# A nanobody against the PNT domain of GA-binding protein alpha

Our target was the PNT domain from the alpha chain of human GA-binding protein, an ETS-family transcription factor. The site was a largely helical surface where hydrophobic side chains lay among polar and charged ones.

Here is the target: AALEGYRKEQERLGIPYDPIQWSTDQVLHWVVWVMKEFSMTDIDLTTLNISGRELCSLNQEDFFQRVPRGEILWSHLELLRKYV

And here is the starting nanobody: EVQLLESGGGEVQPGGSLRLSCAASGFTISLLLMSWYRQAPGKQREWVSTISLSGSTKYAESVKGRFTISRDNAKNTLYLQMSSLRAEDTAVYYCATGNLPGFSTRPEDYEYWGQGTLVTVKP

Predicted starting complex, target first:
């Protein structure tokens, strides 16, 4: 469901399936999509104003230091990366 | 309900300056890509400038160096600072937004539009 939902956005908008290829704007688009899909209101977008390459270089510990309430984002990113 | 309301238009002499505002309601301006368009009488809407989610900006060649797009997230407002205005800048100016992952100059990619504000540069 969550994977399929963003895959449709990626196909509609020409966003690469592999997050490592995302521009910073594509990373932020993904964050906003997840926030909307899961009714999240407490994510600070400035913490993820980074490229897909930088995003995918973060281990789990580094990610949660940057985004303390980012459990859904992390889980969704793992799904996207697993099924590239 | 998403709404965009432009203001700040008016009459100005050539070489003058104006700052346009676009007040957004129903969404948080930092979560969407925002653009300015303009439409002179009898012409199609012309892309003017965009500010992306990351804060990156782009400008149409005809306005580079003269116009500056910016936003104030605390006021939920998009701005267009226009300087060195010319007669050919006379148009109704619109702000627009949509669910876009990057820059686009195509008006059909933008879902929400304001009603426009008229800028007249006297001959």
């Amino acid at each position: 469901a969550a994977l399929e939902g963003y895959r449709k956005e990626q196909e509609r908008l020409g966003i690469p399936y592999d997050p490592i290829q995302w521009s910073t704007d594509q990373v932020l688009h993904w964050v906003v999509w997840v926030m909307k899909e899961f009714s999240m209101t407490d994510i600070d977008l400035t913490t993820l104003n980074i490229s897909g390459r930088e995003l995918c270089s973060l281990n789990q510990e580094d990610f949660f230091q940057r985004v303390p309430r980012g459990e859904i984002l992390w889980s969704h990113l793992e799904l996207l990366r697993k099924y590239v | 309900e998403v709404q965009l309301l432009e203001s700040g238009g008016g009459e100005v002499q050539p070489g003058g300056s104006l700052r346009l505002s676009c007040a957004a309601s129903g969404f948080t301006i930092s979560l969407l890509l925002m653009s300015w368009y303009r439409q002179a009488p009898g012409k199609q809407r012309e892309w003017v400038s965009t500010i992306s989610l990351s804060g990156s900006t782009k400008y149409a060649e005809s306005v580079k160096g003269r116009f500056t797009i910016s936003r104030d997230n605390a006021k939920n407002t998009l701005y267009l600072q226009m300087s060195s205005l010319r007669a050919e800048d006379t148009a109704v100016y619109y702000c627009a937004t949509g669910n876009l992952p990057g820059f686009s100059t195509r008006p059909e990619d933008y879902e929400y539009w304001g009603q426009g504000t008229l800028v007249t540069v006297k001959p």

Every structure and change in binding you will hear about came from a computational model, with nothing measured. Residues are numbered sequentially along each chain, without an antibody numbering scheme.

At the start, the binder's CDR1 rested on the target's Val32 and Leu45, CDR2 gathered around the target's Asp25, and CDR3 reached the target's Glu9, Leu13, Ile15 and His29. A script chose the edits, making each candidate from the best design so far.

## CDR1 and CDR3 along the target's helices

We begin with L31Y+N99D. The binder's Leu31, in CDR1, lay against the target's Val32 and Leu45, while Asn99, in CDR3, hydrogen-bonded to the target's Glu9 and His29. Predicted affinity rose, and both edits were carried forward. Tyr31 kept the leucine's partners and also reached the target's Met35. Asp99 still bonded to His29, although its negative charge now sat near that of Glu9. Broader packing may have helped, but this candidate could not separate the edits.

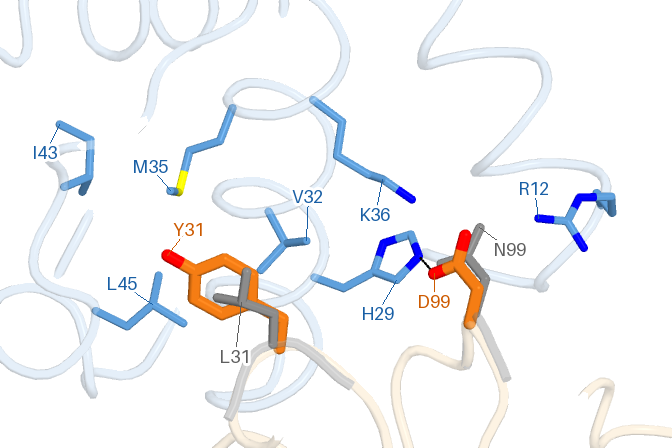
L31Y+N99D near the target's Arg12, His29, Val32, Met35 and Leu45, with old side chains gray, new ones orange and target residues blue. Throughout, dashed lines are the polar contacts of just the one model drawn; the description keeps to bonds found in a majority of the models.

Next came Y31L+F103P. Tyr31 covered the target's Val32, Met35 and Leu45, and Phe103, in CDR3, only grazed the target's Asp25. The modelled interaction got weaker. Leu31 fell short of Met35, Pro103 found no lasting partner, and the binder's Ser54 lost its backbone hydrogen bond to the target's Asn49. Either reduced packing or a loop constrained by proline could have been responsible.

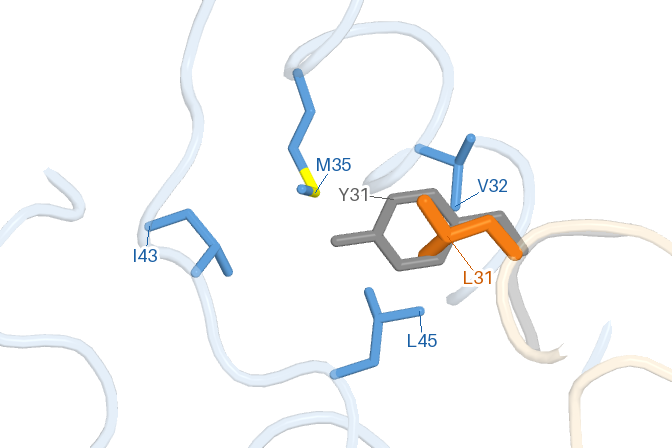
Y31L beside the target's Val32, Met35, Ile43 and Leu45.

S30I changed a CDR1 serine that just brushed the target's Leu45. Predicted affinity stayed about the same, and the edit was not kept. Ile30 did settle against Leu45, so this extra hydrophobic contact apparently added little.

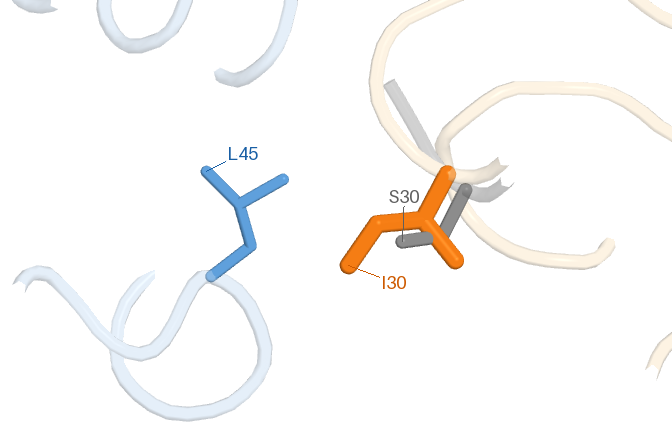
S30I beside the target's Leu45.

Now consider Y31I+G102L, which replaced the tyrosine over the target's Val32, Met35 and Leu45, and a CDR3 glycine in faint contact with the target's Asp25. Predicted affinity was essentially unchanged, so the best design so far stood.

The pose, however, shifted. Ile31 had no stable contact, Leu102 lay against the target's Leu13, Ile15, Asp25 and His29, and the binder's Ile29 met the target's Val32, Met35 and Lys36. CDR2 lost its packing against the target's Thr24 and Leu28 and a backbone bond to Asp25. The gains and losses probably cancelled.

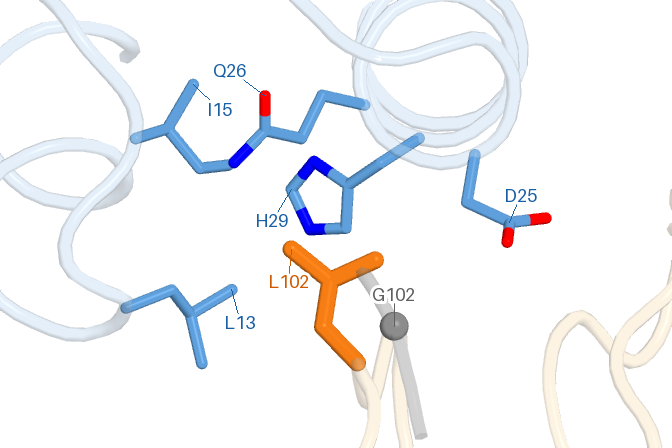
G102L among the target's Leu13, Ile15, Asp25, Gln26 and His29.

L53Y+P101F put aromatic rings into CDR2 and CDR3. Leu53 had rested on the target's Leu28 and His29, and Pro101 on the target's Leu13, Ile15 and His29. Predicted affinity fell sharply. The binder could no longer be placed reliably, leaving no new contacts to trust. Perhaps one or both rings were too large for the space around His29.

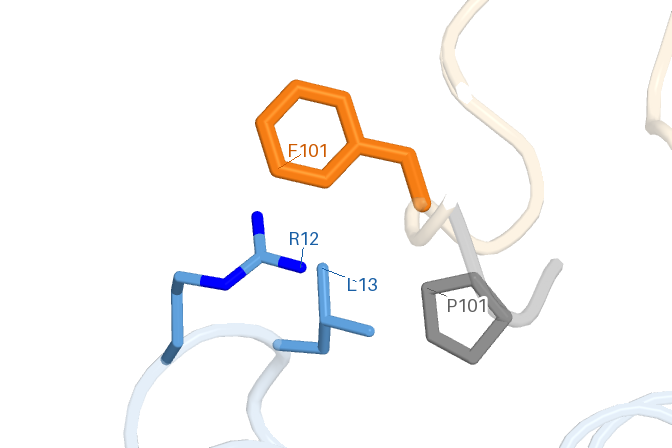
P101F near the target's Arg12 and Leu13, with the earlier binder overlaid on the candidate's pose.

What about Y31I alone, again replacing the ring that spanned the target's Val32, Met35 and Leu45? The modelled interaction became much weaker. Ile31 touched only Val32, suggesting that a shorter, branched side chain could not cover this hydrophobic patch. By comparison, Leu102 and the shifted pose had probably compensated when the same edit appeared earlier.

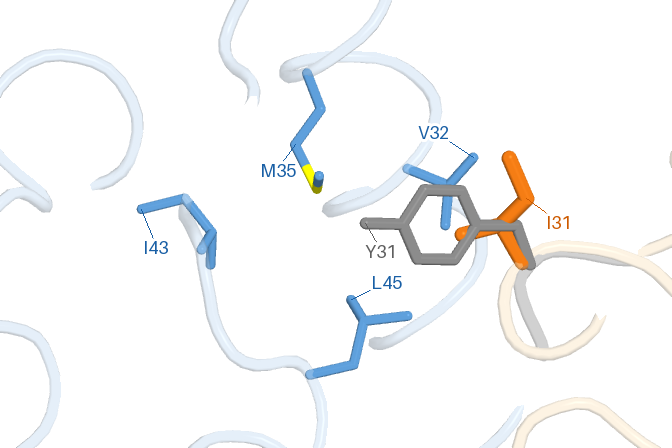
Y31I facing the target's Val32, Met35, Ile43 and Leu45.

## Around the target's Asp25 and His29

In CDR2, S52R replaced a serine that hydrogen-bonded to the target's Asp25. Predicted affinity was far lower. Arg52 lay against Asp25 and formed a salt bridge with it, but the binder's Ser54 came away from the target's Thr24. My reading is that the long side chain disturbed a closely fitted loop, at a cost that pairing opposite charges could not repay.

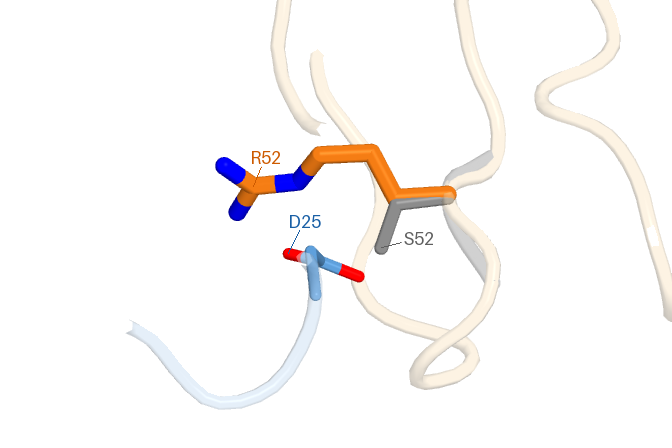
S52R beside the target's Asp25.

The candidate Y31R+L53A changed both the tyrosine on the target's Val32, Met35 and Leu45 and the leucine on its Leu28 and His29. There was a large fall in predicted affinity, and no dependable pose emerged. Bringing a charge to a hydrophobic patch and trimming a packed leucine were both plausible causes.

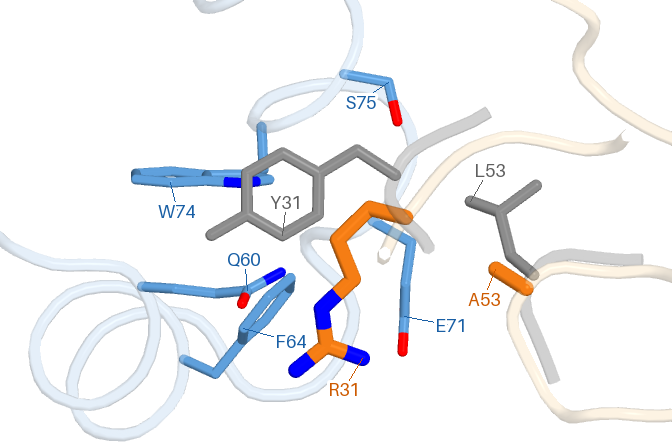
Y31R+L53A with the target's Gln60, Phe64, Glu71, Trp74 and Ser75, the earlier binder overlaid on the candidate's pose.

D99N restored the original CDR3 residue. Recall that Asp99 bonded to the target's His29 while sitting near the like charge of its Glu9. Predicted affinity fell. Asn99 kept the His29 bond and removed the apparent repulsion, so these contacts did not explain the result. The target's Arg12 was nearby, however, and attraction to its positive charge may have favored aspartate.

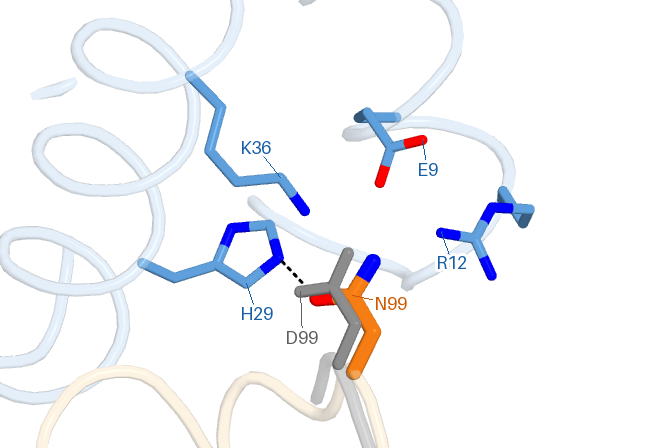
D99N among the target's Glu9, Arg12, His29 and Lys36.

Then came S30F+S54M. Ser30 lightly touched the target's Leu45. Ser54, in CDR2, sat against the target's Thr24, hydrogen-bonded to its Asp25, and made backbone hydrogen bonds with Asp25 and Asn49. The modelled interaction weakened greatly, and the binder's placement became uncertain. Methionine lacks serine's hydroxyl and needs more room, which may have disrupted that network, though Phe30 could also have contributed.

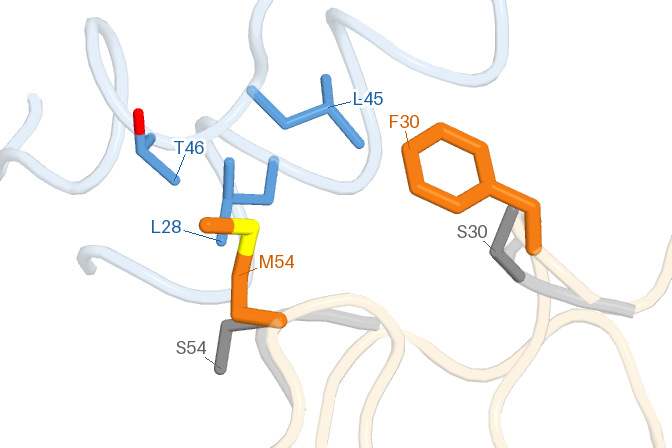
S30F+S54M near the target's Leu28, Leu45 and Thr46, with the earlier binder overlaid on the candidate's pose.

## The length of CDR1 and the serines of CDR2

I29V shortened a CDR1 side chain that had no persistent contact with the target. Predicted affinity was higher, and this became the best design so far, carrying Val29 alongside Tyr31 and Asp99. Val29 made no persistent contact either, so the contacts offered no explanation. An effect on the loop's shape is only a guess.

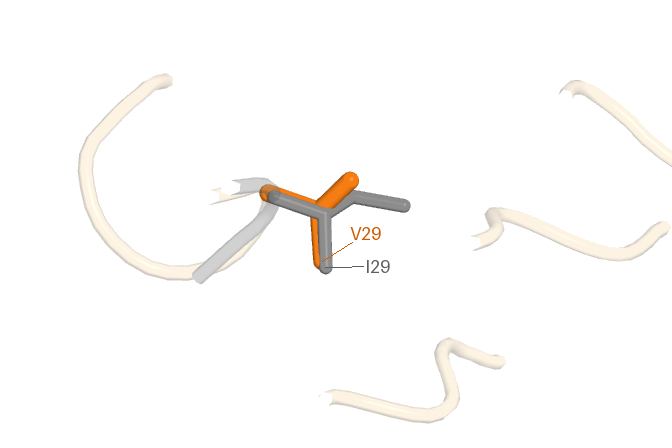
I29V in the binder, with no target residue close enough to draw.

L32W+S52K altered the binder's Leu32, a CDR1 residue without a regular partner on the target, and Ser52, which bonded to the target's Asp25. Predicted affinity fell steeply. Trp32 found no partner, while Lys52 pressed against Asp25 in a salt bridge. The binder's Leu53 lost the target's His29, and Ser54 lost both the target's Thr24 and its backbone bond to Asp25. The resemblance to S52R suggested crowding at position 52, although the tryptophan's effect was not isolated.

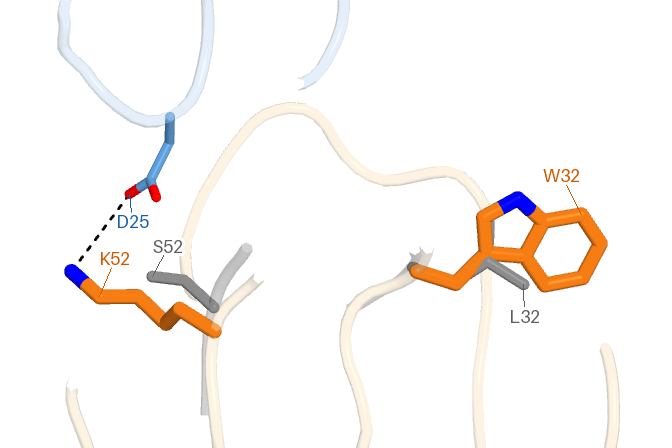
L32W+S52K, shown with the target's Asp25.

With S30V+Y31M, the residues replaced were the serine skimming the target's Leu45 and the tyrosine across its Val32, Met35 and Leu45. The modelled interaction held about level, and neither edit was kept. Met31 made no lasting contact, but Val30 met the target's Val32, and the binder's Val29 reached Val32, Met35 and Lys36 on the target. Meanwhile, the binder's Leu53 and Asp99 lost the target's His29, and Ser54 lost its backbone bond to the target's Asn49. New CDR1 packing seemed to offset those losses.

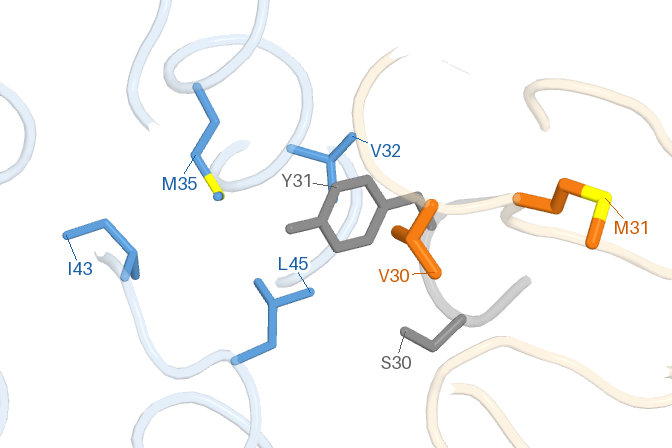
S30V+Y31M beside the target's Val32, Met35, Ile43 and Leu45.

Y31I+S54G changed that same tyrosine on the hydrophobic patch, together with the serine engaging the target's Thr24, Asp25 and Asn49. Predicted affinity came out much lower. Ile31 had no settled contact, and Gly54 retained only the backbone bond to Asn49. The binder's Leu53 and Asp99 lost the target's His29, and Asp99 also left the target's Glu9. The binder's Val29 gained the target's Val32 and Lys36, and the binder's Leu32 gained the target's Leu28, apparently too little to compensate. Since Y31I had been costly alone, the glycine's share remained unclear.

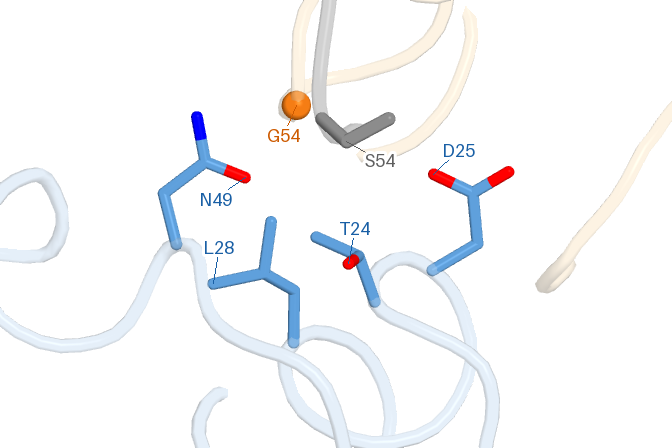
S54G among the target's Thr24, Asp25, Leu28 and Asn49.

S30I+L32Y stayed within CDR1, where Ser30 grazed the target's Leu45 and Leu32 had no regular target contact. The modelled interaction got stronger, and both edits were carried forward. Ile30 still only brushed Leu45, whereas Tyr32 hydrogen-bonded to the target's Lys36. Tyrosine's reach and hydroxyl offered the likelier explanation, given that S30I had changed little earlier, but L32Y was never tried alone.

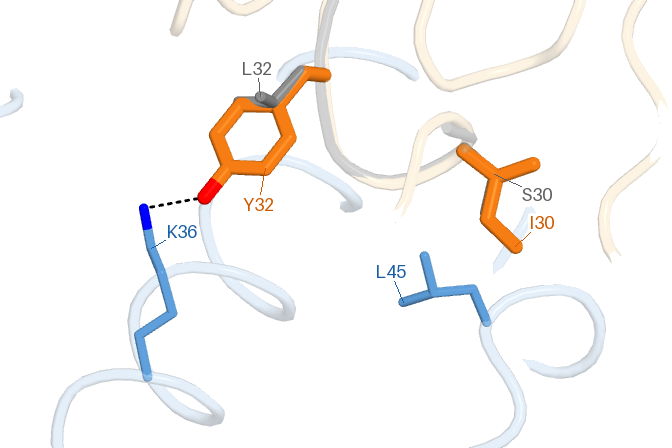
S30I+L32Y beside the target's Lys36 and Leu45.

In S54H+G102K, the edits replaced the serine nestled among the target's Thr24, Asp25 and Asn49, and the CDR3 glycine at the edge of Asp25. Predicted affinity fell a long way. No trustworthy pose remained to inspect. Histidine may have been too bulky for the serine's place, though the lysine's part could not be separated.

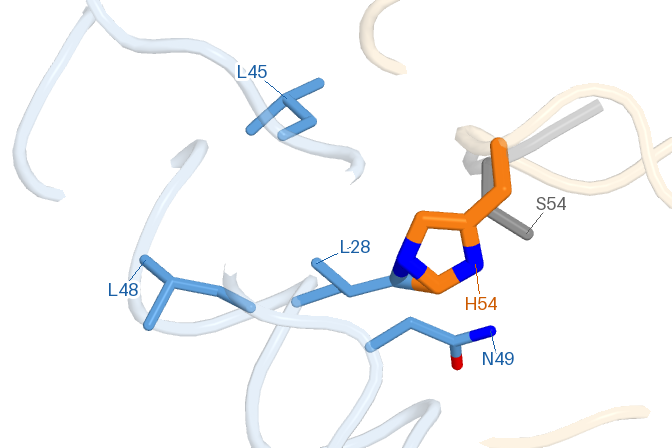
S54H near the target's Leu28, Leu45, Leu48 and Asn49, with the earlier binder overlaid on the candidate's pose.

S54Y changed only that serine, with its contact to the target's Thr24 and its bonds to Asp25 and Asn49. The modelled interaction was far weaker, and the binder had no convincing placement. Here the loss belonged to position 54 alone, supporting the inference that a large side chain did not fit this polar niche.

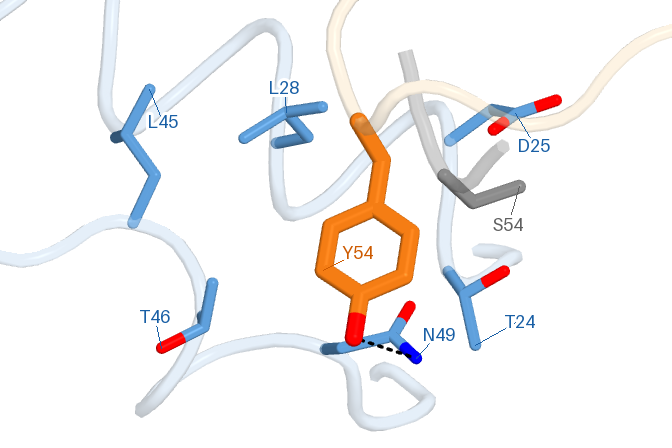
S54Y among the target's Thr24, Asp25, Leu28, Leu45 and Asn49.

## The interface as a whole

The best design overall carried I29V+S30I+L31Y+L32Y+N99D. Its predicted affinity was far higher than the starting nanobody's, and its interface was modelled with confidence.

Here is its sequence: EVQLLESGGGEVQPGGSLRLSCAASGFTVIYYLMSWYRQAPGKQREWVSTISLSGSTKYAESVKGRFTISRDNAKNTLYLQMSSLRAEDTAVYYCATGDLPGFSTRPEDYEYWGQGTLVTVKP

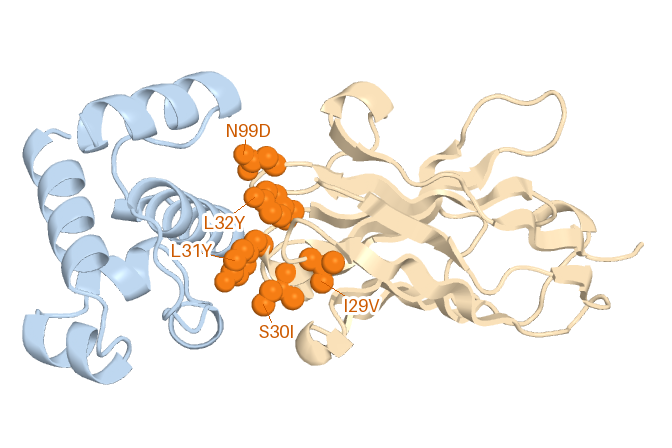
The whole final complex, with the target pale blue, the binder pale orange and side chains that differ from the start as orange spheres.

So what did this target want from a binder? In CDR1, the predictions favored tyrosine at position 31, broad enough to span the target's Val32, Met35 and Leu45, and probably tyrosine at 32 to reach the target's Lys36. Valine was preferred to isoleucine at binder position 29 for reasons the contacts left open, while position 30 seemed to matter less.

In CDR2, they favored small hydrogen-bonding serines at 52 and 54 around the target's Asp25, with Leu53 against the target's Leu28 and His29. In CDR3, they favored Asp99, which in the final model bonded to His29 and formed a salt bridge with the target's Arg12. Compact Pro101 lay against the target's Leu13, Ile15, Gln26 and His29, although it and Leu53 were only ever changed in paired edits.

The predictions argued against giving up the binder's Tyr31 without replacement packing, against bulky residues at position 54, and against long, positively charged residues at 52, even when they offered a salt bridge.